# Nanobody substitutions against a Sel1 repeat family protein

Target, a Sel1 repeat family protein: MDYVLRRREPEASNTSDAAVADNPRQTAQWLLACAAQGELEAQALLGQILLDGHGIQRDPALARRWFSIAAARGHSMAINMLGRCHEHGWGGATDLPAALNCYQSAAAKGLDWAMYNQANLLATGRAGVVDLAQAFCLYQQAAELGHAKSMNLLGRFYEEGTVVLADPQTALEWFRRSAEGGDFRGQFSYAGRLLEQGDLTGAISWFNTALATGNLNFLRSASRTLQGLNHPELYDISQRYAQRTAELESSV

Starting nanobody binder, numbered sequentially: QVQLVESGGGLVQSGDSLRLSCTASGRSFRSYSMGWYRQAPGKRRELVADISFLGSTNYADSVKGRFTISRDNTKDTVYLQMNSLKPEDTAVYYCNAFDLFQKENYWGKGTQVTVSS

Predicted complex (target, then binder):
Amino acid sequence: MDYVLRRREPEASNTSDAAVADNPRQTAQWLLACAAQGELEAQALLGQILLDGHGIQRDPALARRWFSIAAARGHSMAINMLGRCHEHGWGGATDLPAALNCYQSAAAKGLDWAMYNQANLLATGRAGVVDLAQAFCLYQQAAELGHAKSMNLLGRFYEEGTVVLADPQTALEWFRRSAEGGDFRGQFSYAGRLLEQGDLTGAISWFNTALATGNLNFLRSASRTLQGLNHPELYDISQRYAQRTAELESSV
Amino acid sequence: QVQLVESGGGLVQSGDSLRLSCTASGRSFRSYSMGWYRQAPGKRRELVADISFLGSTNYADSVKGRFTISRDNTKDTVYLQMNSLKPEDTAVYYCNAFDLFQKENYWGKGTQVTVSS
Repeated sequence: MDYVLRRREPEASNTSDAAVADNPRQTAQWLLACAAQGELEAQALLGQILLDGHGIQRDPALARRWFSIAAARGHSMAINMLGRCHEHGWGGATDLPAALNCYQSAAAKGLDWAMYNQANLLATGRAGVVDLAQAFCLYQQAAELGHAKSMNLLGRFYEEGTVVLADPQTALEWFRRSAEGGDFRGQFSYAGRLLEQGDLTGAISWFNTALATGNLNFLRSASRTLQGLNHPELYDISQRYAQRTAELESSV
Repeated sequence: QVQLVESGGGLVQSGDSLRLSCTASGRSFRSYSMGWYRQAPGKRRELVADISFLGSTNYADSVKGRFTISRDNTKDTVYLQMNSLKPEDTAVYYCNAFDLFQKENYWGKGTQVTVSS
């Protein structure tokens, strides 16, 4: 999937050469040149556009090599993305133990996304090891760095009492911070808590916010949850969730 | 994950200038594409200006020639210089960051700009 770049009109001109960045092919050409000259951030970004096929032919195997070059130089996001390549089999075979090792290395460098990814593998046991206590600590570290998705998962640990004593007030605060940080699952969690507290207006506002950015897997689950509530005041938002889910299913 | 804080909004008269700032906290500011959006009451949020991680700029037609977006990678800050302000520029202005690796958009809470005649 291509990320959104604001494109200039083909005939538009500015007083500078900055227009190159608005064209995917020109962005790829610039990144190739800078990466070849050893610019570390360009090496990581080149890996990303090769993985995506953005302005350059998609080549996950080459993407993996460029991530490895940047990772060897200590680029924490490149280490994390190399882990993602191992987790999802991009440019090679799936290797979940290798993914876990990459995430651990990038997390040790302070990358919140790697803490989140490491914690996910430890919580699910997909890499062969379940360690909920370590997953909790990693989610907490990432959440304290402002990682919104980790805030939502941390809130669930407190809500359910997983490896910590259940604490609904702490859970509520982490769900609020997750929602404000832009995580659609956190927005949905927080909306649910506002609804339980009788704040219908606040709940609907956050349900709408989560709808705007939610992915298909989330929307399927969220739509079923809203329909199951059978709440007259939520009928309109429930219908919007169902419609959006159907739209995404038909475009697959 | 980046956190975005806008500042510099306020009440001004038609023809005045304002400079908005958006400071990013967290890592990797240099790899984000940054933007300013605005939302007037009863209207959809619309793009005002954006600046790529390479420094390339783009502007909505309604602000071209009056507004300038810039970034300072040493201060992790993006700016919107708004000159020759008009009452139709009245809106809440939002900072946006797009994470190229995670494919995530991050938003600030917004800053109010009100232009009186």

All structures and binding changes here were computed by a predictive model, not measured.

## The binder loops and the target's N-terminal region

The first design put histidine in place of binder Arg30, methionine in place of Gly55 and leucine in place of Phe98. Only Phe98 had a steady partner, target Tyr3. Once these substitutions were made, the predicted interaction was severely undermined. The binder could not be placed reliably, so contacts offered no explanation, and the starting sequence remained the parent.

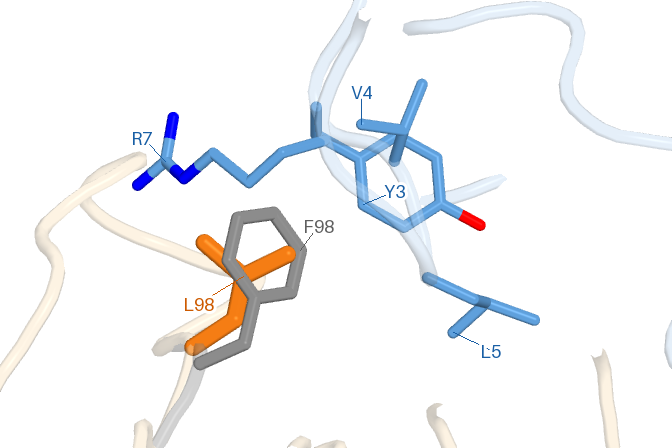
Leucine in place of binder Phe98 near target Tyr3, with the old side chain gray, the new one orange and target residues blue. Only one of the repeated predictions is pictured each time, with dashes for its possible hydrogen bonds; the text follows the consensus of the predictions, so the two can differ.

Next came tyrosine in place of Phe98 and valine in place of Phe101, both in CDR3. Phe101 had rested against target Ala44, Leu45, Gln48, Met77 and Met81. Relative to the parent, the pair made the predicted interaction far weaker. No dependable pose emerged; valine may have been too small for that largely hydrophobic patch, though its effect was not isolated.

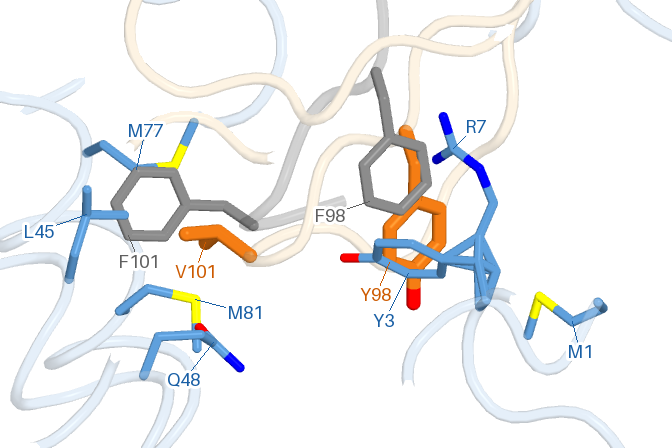
Valine in place of binder Phe101 and tyrosine in place of Phe98, with target Tyr3, Leu45 and Met77.

The third design had isoleucine in place of Leu54 and valine in place of Asn58 in CDR2, with glutamate in place of Asp99 and histidine in place of Leu100 in CDR3. Leu54 had lain against target Thr27 and Trp30, while the others only grazed the target. Against the parent, this variant won on predicted affinity and became the new parent.

In a shifted pose, Ile54 also reached target Gln26, Val58 met target Val20 and Ala21, and binder Ser28 hydrogen-bonded to target Glu41. Glu99 and His100 stayed marginal. Matching a nonpolar valine to nonpolar partners plausibly helped, but the gain belonged to the whole set.

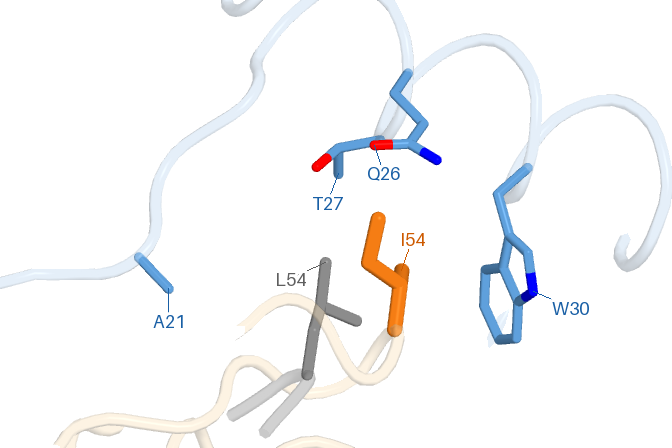
Isoleucine in place of binder Leu54, with target Gln26, Thr27 and Trp30.

## Aromatic side chains and the target helices

The fourth design put tyrosine in place of both Phe101 and Gln102. Phe101 had occupied the patch around target Leu45 and Met77, and Gln102 had leaned on target Trp113. With both substitutions made, the modelled interaction was strengthened, and the pair was carried forward.

The pose moved again. Tyr101 kept most of the old packing and hydrogen-bonded to target Glu41 and the Leu45 backbone. Tyr102 lay against target Met77, Arg84 and Trp113 and hydrogen-bonded to Asn80 and Asn117. Tyrosine probably suited these sites by offering both a ring for packing and a hydroxyl for polar neighbours.

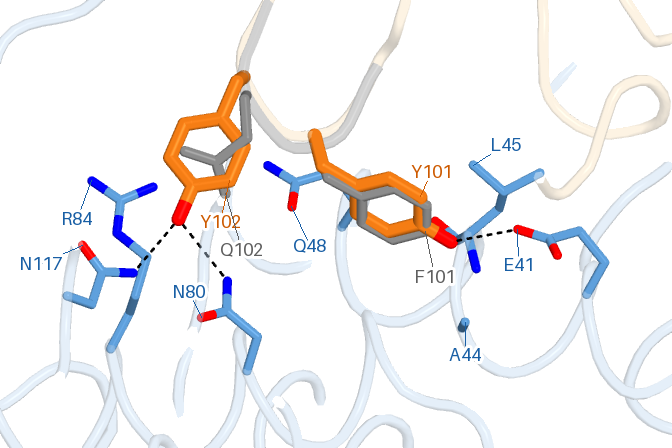
Tyrosines in place of binder Phe101 and Gln102, with target Glu41, Leu45, Asn80 and Asn117.

Then came leucine in place of both Arg30 and Tyr32 in CDR1, and tyrosine in place of Phe53 in CDR2. Arg30 had formed a salt bridge with target Glu39 and touched Glu41. Binder Tyr32 had no steady partner, and Phe53 had contacted target Thr27, Trp30, Leu31 and Leu45. Relative to the parent, these substitutions made the predicted interaction stronger, and all were kept.

Leu30 retained only target Glu41, Leu32 stayed unengaged and Tyr53 lost target Trp30, which hardly explained a gain. The accompanying pose shift may have mattered more: binder Arg27 gained a salt bridge to target Asp112, binder Gln1 a backbone hydrogen bond to the same residue, and binder Ser33 a contact with target Ala19.

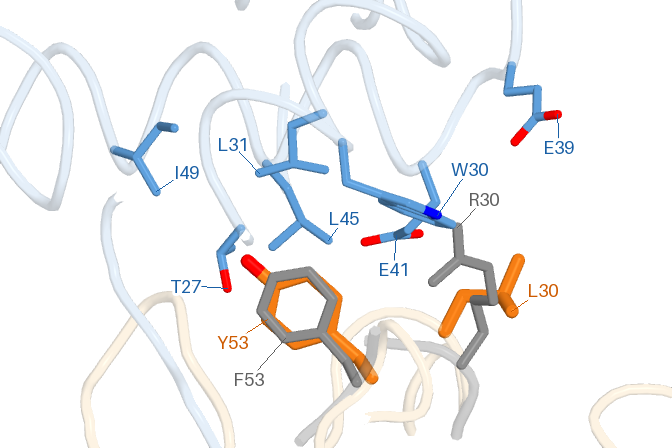
Tyrosine in place of binder Phe53 and leucine in place of Arg30, with target Thr27, Leu31, Glu39 and Glu41.

The sixth design carried leucine in place of Phe98 and glutamate in place of Tyr106, both in CDR3. Phe98 now covered target Ala18 and Ala19, and Tyr106 brushed target Trp113. Against the parent, the variant lost on predicted affinity and was dropped. Leu98 kept both alanines, but Glu106 found no steady partner. Binder Ser33 and Asp50 lost their packing against target Ala19, and binder Gln1 left target Leu145, suggesting a loosening beyond the substituted sites.

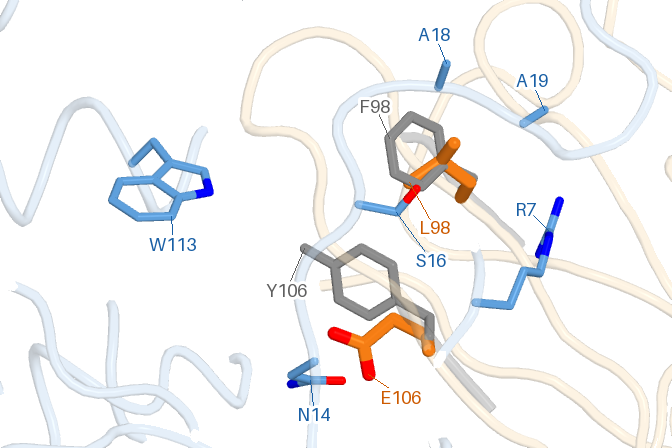
Leucine in place of binder Phe98 and glutamate in place of Tyr106, with target Ala18, Ala19 and Trp113.

## Polar contacts across the loops

The seventh design combined asparagine in place of Ser31, isoleucine in place of Asp50, leucine in place of Tyr101 and histidine in place of Tyr102. Ser31 had touched target Glu41 and Leu45, and Asp50 in CDR2 had hydrogen-bonded to the backbone of target Val20 and Ala21. Once these were made, predicted binding was badly undermined, and the parent stayed. No reliable pose resulted. Isoleucine and leucine side chains cannot form hydrogen bonds, which may have contributed.

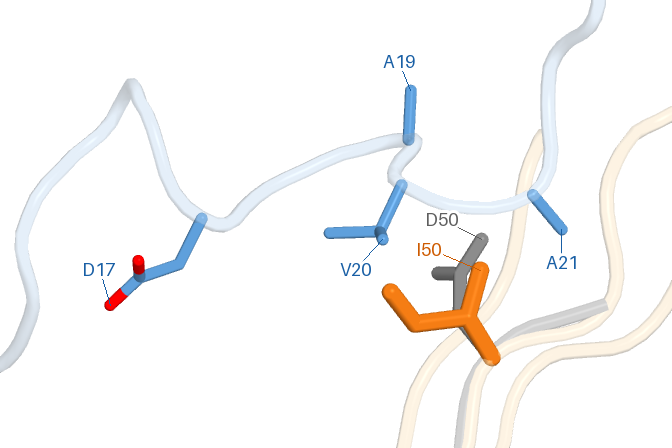
Isoleucine in place of binder Asp50, laid onto the parent's pose near target Ala19, Val20 and Ala21.

Next were leucine in place of Arg27, the CDR1 partner of target Asp112, and histidine in place of Tyr101, which had bonded to target Glu41 and Leu45. Compared with the parent, the pair made the modelled interaction much weaker and was discarded. In a shifted pose, Leu27 had no steady contact and binder Gln1 also lost target Asp112. His101 stayed in the patch but hydrogen-bonded to target Gln48 instead. The missing charge, the shorter ring or both could have been responsible.

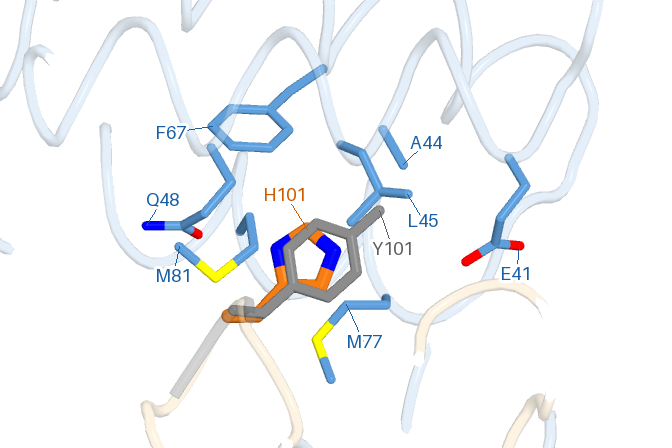
Histidine in place of binder Tyr101, with target Glu41, Leu45, Gln48 and Met77.

The ninth design put proline in place of Arg27, asparagine in place of Ser28, leucine in place of Val58 and lysine in place of Tyr102. Their target partners had included Asp112, Glu41, Val20 and Arg84, respectively. This variant lost heavily to the parent on predicted affinity and was set aside. Its placement was uncertain, but proline could not keep the salt bridge, and lysine may have been repelled by target Arg84.

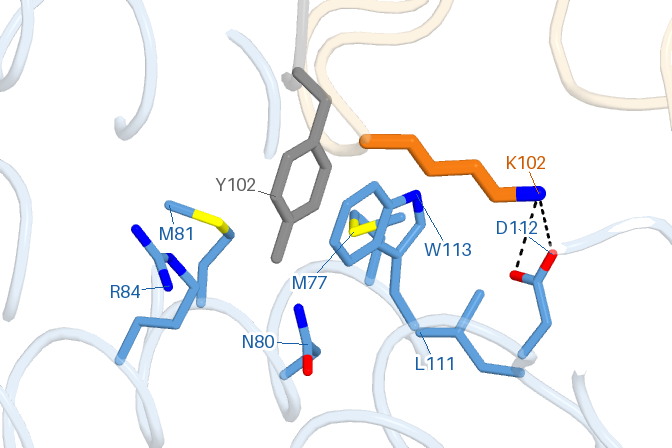
Lysine in place of binder Tyr102, with target Asn80, Arg84 and Trp113.

The tenth had valine in place of Asp50, tryptophan in place of Tyr101 and methionine in place of Tyr102. The old residues had hydrogen-bonded to target partners including Val20, Glu41 and Asn80, respectively. With these substitutions, the computed interaction was greatly undermined, leaving the parent unchanged. No trustworthy pose formed; hydrophobic bulk was perhaps a poor substitute for those bonds.

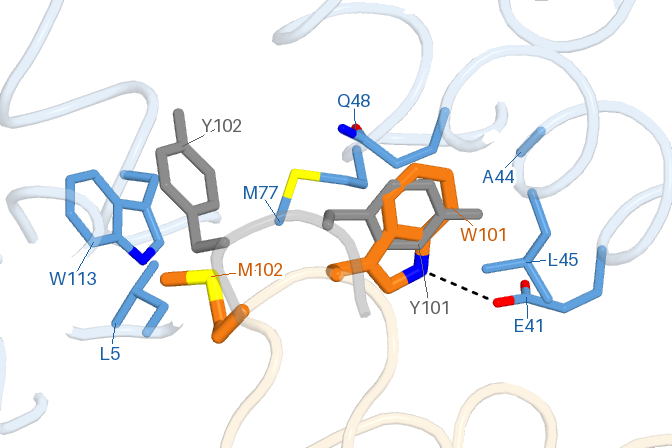
Tryptophan in place of binder Tyr101 and methionine in place of Tyr102, with target Glu41, Met77 and Trp113.

## The surface around target Glu41 and Met77

The eleventh design placed tyrosine in place of Arg27, valine in place of Leu30, aspartate in place of Ser31 and asparagine in place of Tyr101. Arg27 had paired with target Asp112, and the others had all contacted target Glu41. Relative to the parent, the set made predicted binding far weaker and was not kept. Without a settled pose the cause was unclear, though Asp31 might have repelled target Glu41.

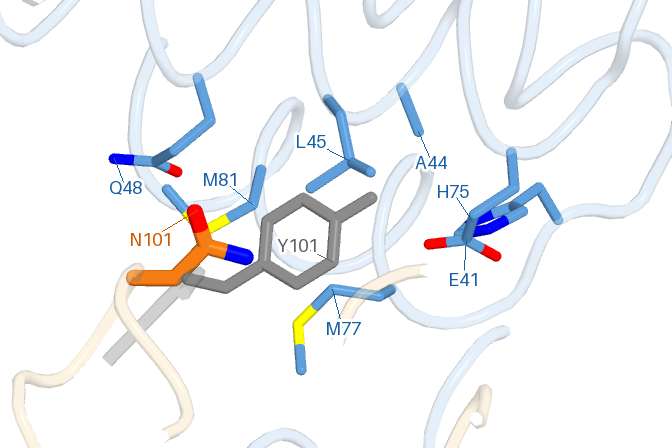
Asparagine in place of binder Tyr101, laid onto the parent's pose near target Glu41, Leu45 and Met77.

Then came isoleucine in place of Ser56, leucine in place of Tyr101, methionine in place of Tyr102 and glutamate in place of Asn105. Ser56 in CDR2 had hydrogen-bonded to target Gln26, both tyrosines had touched target Met77, and Asn105 had skimmed target Ala18. Against the parent, the variant lost by a wide margin on expected affinity and was dropped. It could not be positioned with confidence, possibly because three hydrogen-bonding side chains had become nonpolar.

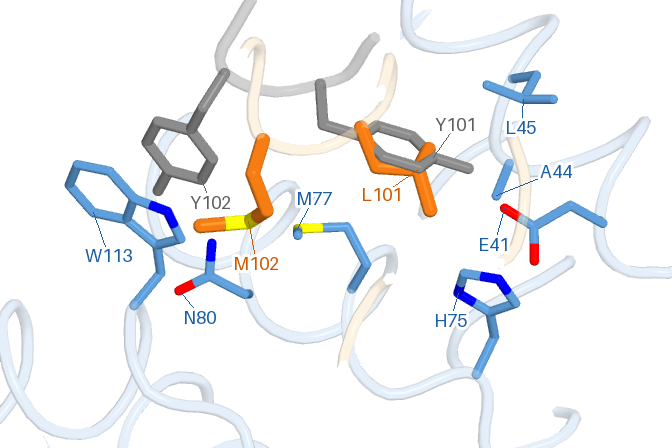
Leucine in place of binder Tyr101 and methionine in place of Tyr102, laid onto the parent's pose near target Glu41, Met77 and Asn80.

The thirteenth design restored starting residues: phenylalanine in place of both Tyr53 and Tyr101, aspartate in place of Glu99 and glutamine in place of Tyr102. Tyr53 had rested on target Thr27, Leu31 and Leu45; the others had touched target Met77, Glu99 only faintly. Once these were made, the predicted interaction was sharply undermined, and the parent stood.

The pose shifted. Phe53 regained target Trp30, Asp99 stayed marginal, Phe101 packed without hydrogen bonds, and Gln102 kept only target Trp113. This supported, without proving, a role for the hydroxyls of the CDR3 tyrosine pair.

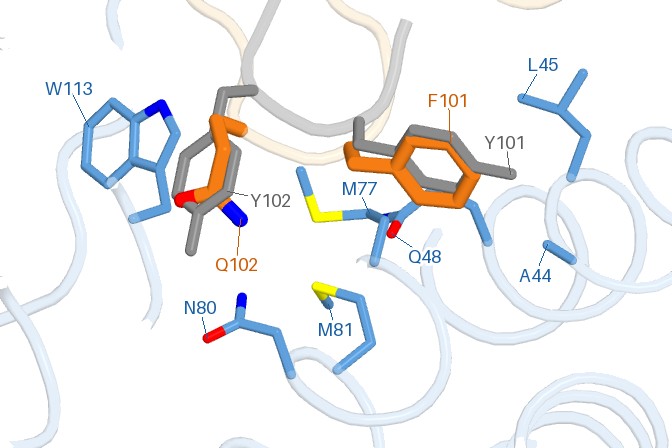
Phenylalanine in place of binder Tyr101 and glutamine in place of Tyr102, with target Leu45, Met77, Asn80 and Trp113.

Another design had lysine in place of Leu30, phenylalanine in place of Thr57, glutamate in place of Tyr101 and methionine in place of Tyr102. Leu30 and Tyr101 had met target Glu41, Thr57 had grazed target Ala21, and Tyr102 had bonded to target Asn80 and Asn117. Relative to the parent, these made the modelled interaction far weaker and were discarded. No reliable pose emerged; losing both rings and bringing a negative charge near target Glu41 were plausible causes.

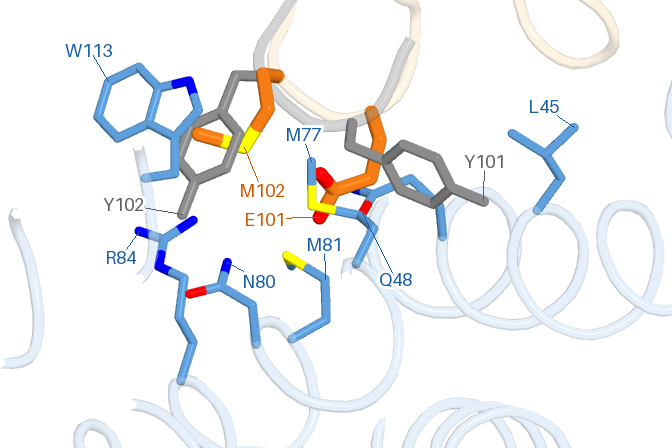
Glutamate in place of binder Tyr101 and methionine in place of Tyr102, laid onto the parent's pose near target Leu45, Met77 and Arg84.

## The whole interface

The fifth design was the best overall, with a confidently modelled interface and far better predicted binding than the start.

Its sequence: QVQLVESGGGLVQSGDSLRLSCTASGRSFLSLSMGWYRQAPGKRRELVADISYIGSTVYADSVKGRFTISRDNTKDTVYLQMNSLKPEDTAVYYCNAFEHYYKENYWGKGTQVTVSS

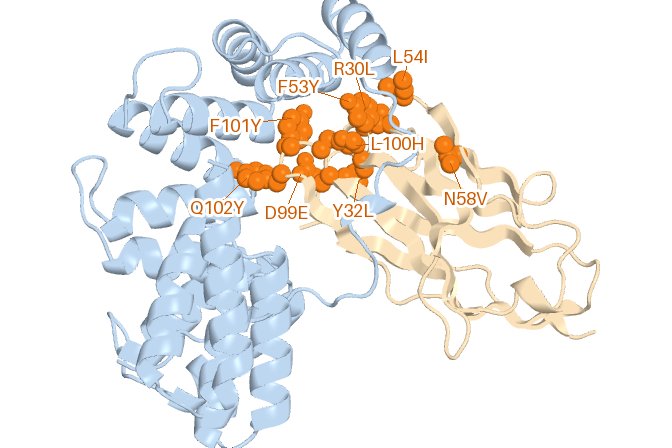
The final complex, with the target pale blue, the binder pale orange and side chains that differ from the start as orange spheres.

The predictions favored tyrosines at binder positions 101 and 102, with rings against target Leu45, Met77 and Trp113 and hydrogen bonds to target Glu41, Asn80 and Asn117. In CDR2, they favored an aromatic at 53 and aliphatic side chains at 54 and 58, facing target Leu31, Trp30 and Val20, respectively, with binder Asp50 bonding to the target backbone. The preferred design also paired binder Arg27 and Lys103 with target Asp112 and Asp52, and set uncharged CDR1 residues around target Glu41.

The predictions disfavored every design that replaced the established Tyr101 or Tyr102, even with another aromatic, and every design that altered binder Arg27, Asp50 or Phe98. Because substitutions always came in groups, these were inferences about individual positions. Overall, the predictions favored packing combined with matched polar partners, and argued against trading hydrogen bonds or salt bridges for hydrophobic bulk at binder positions 27, 50, 101 and 102.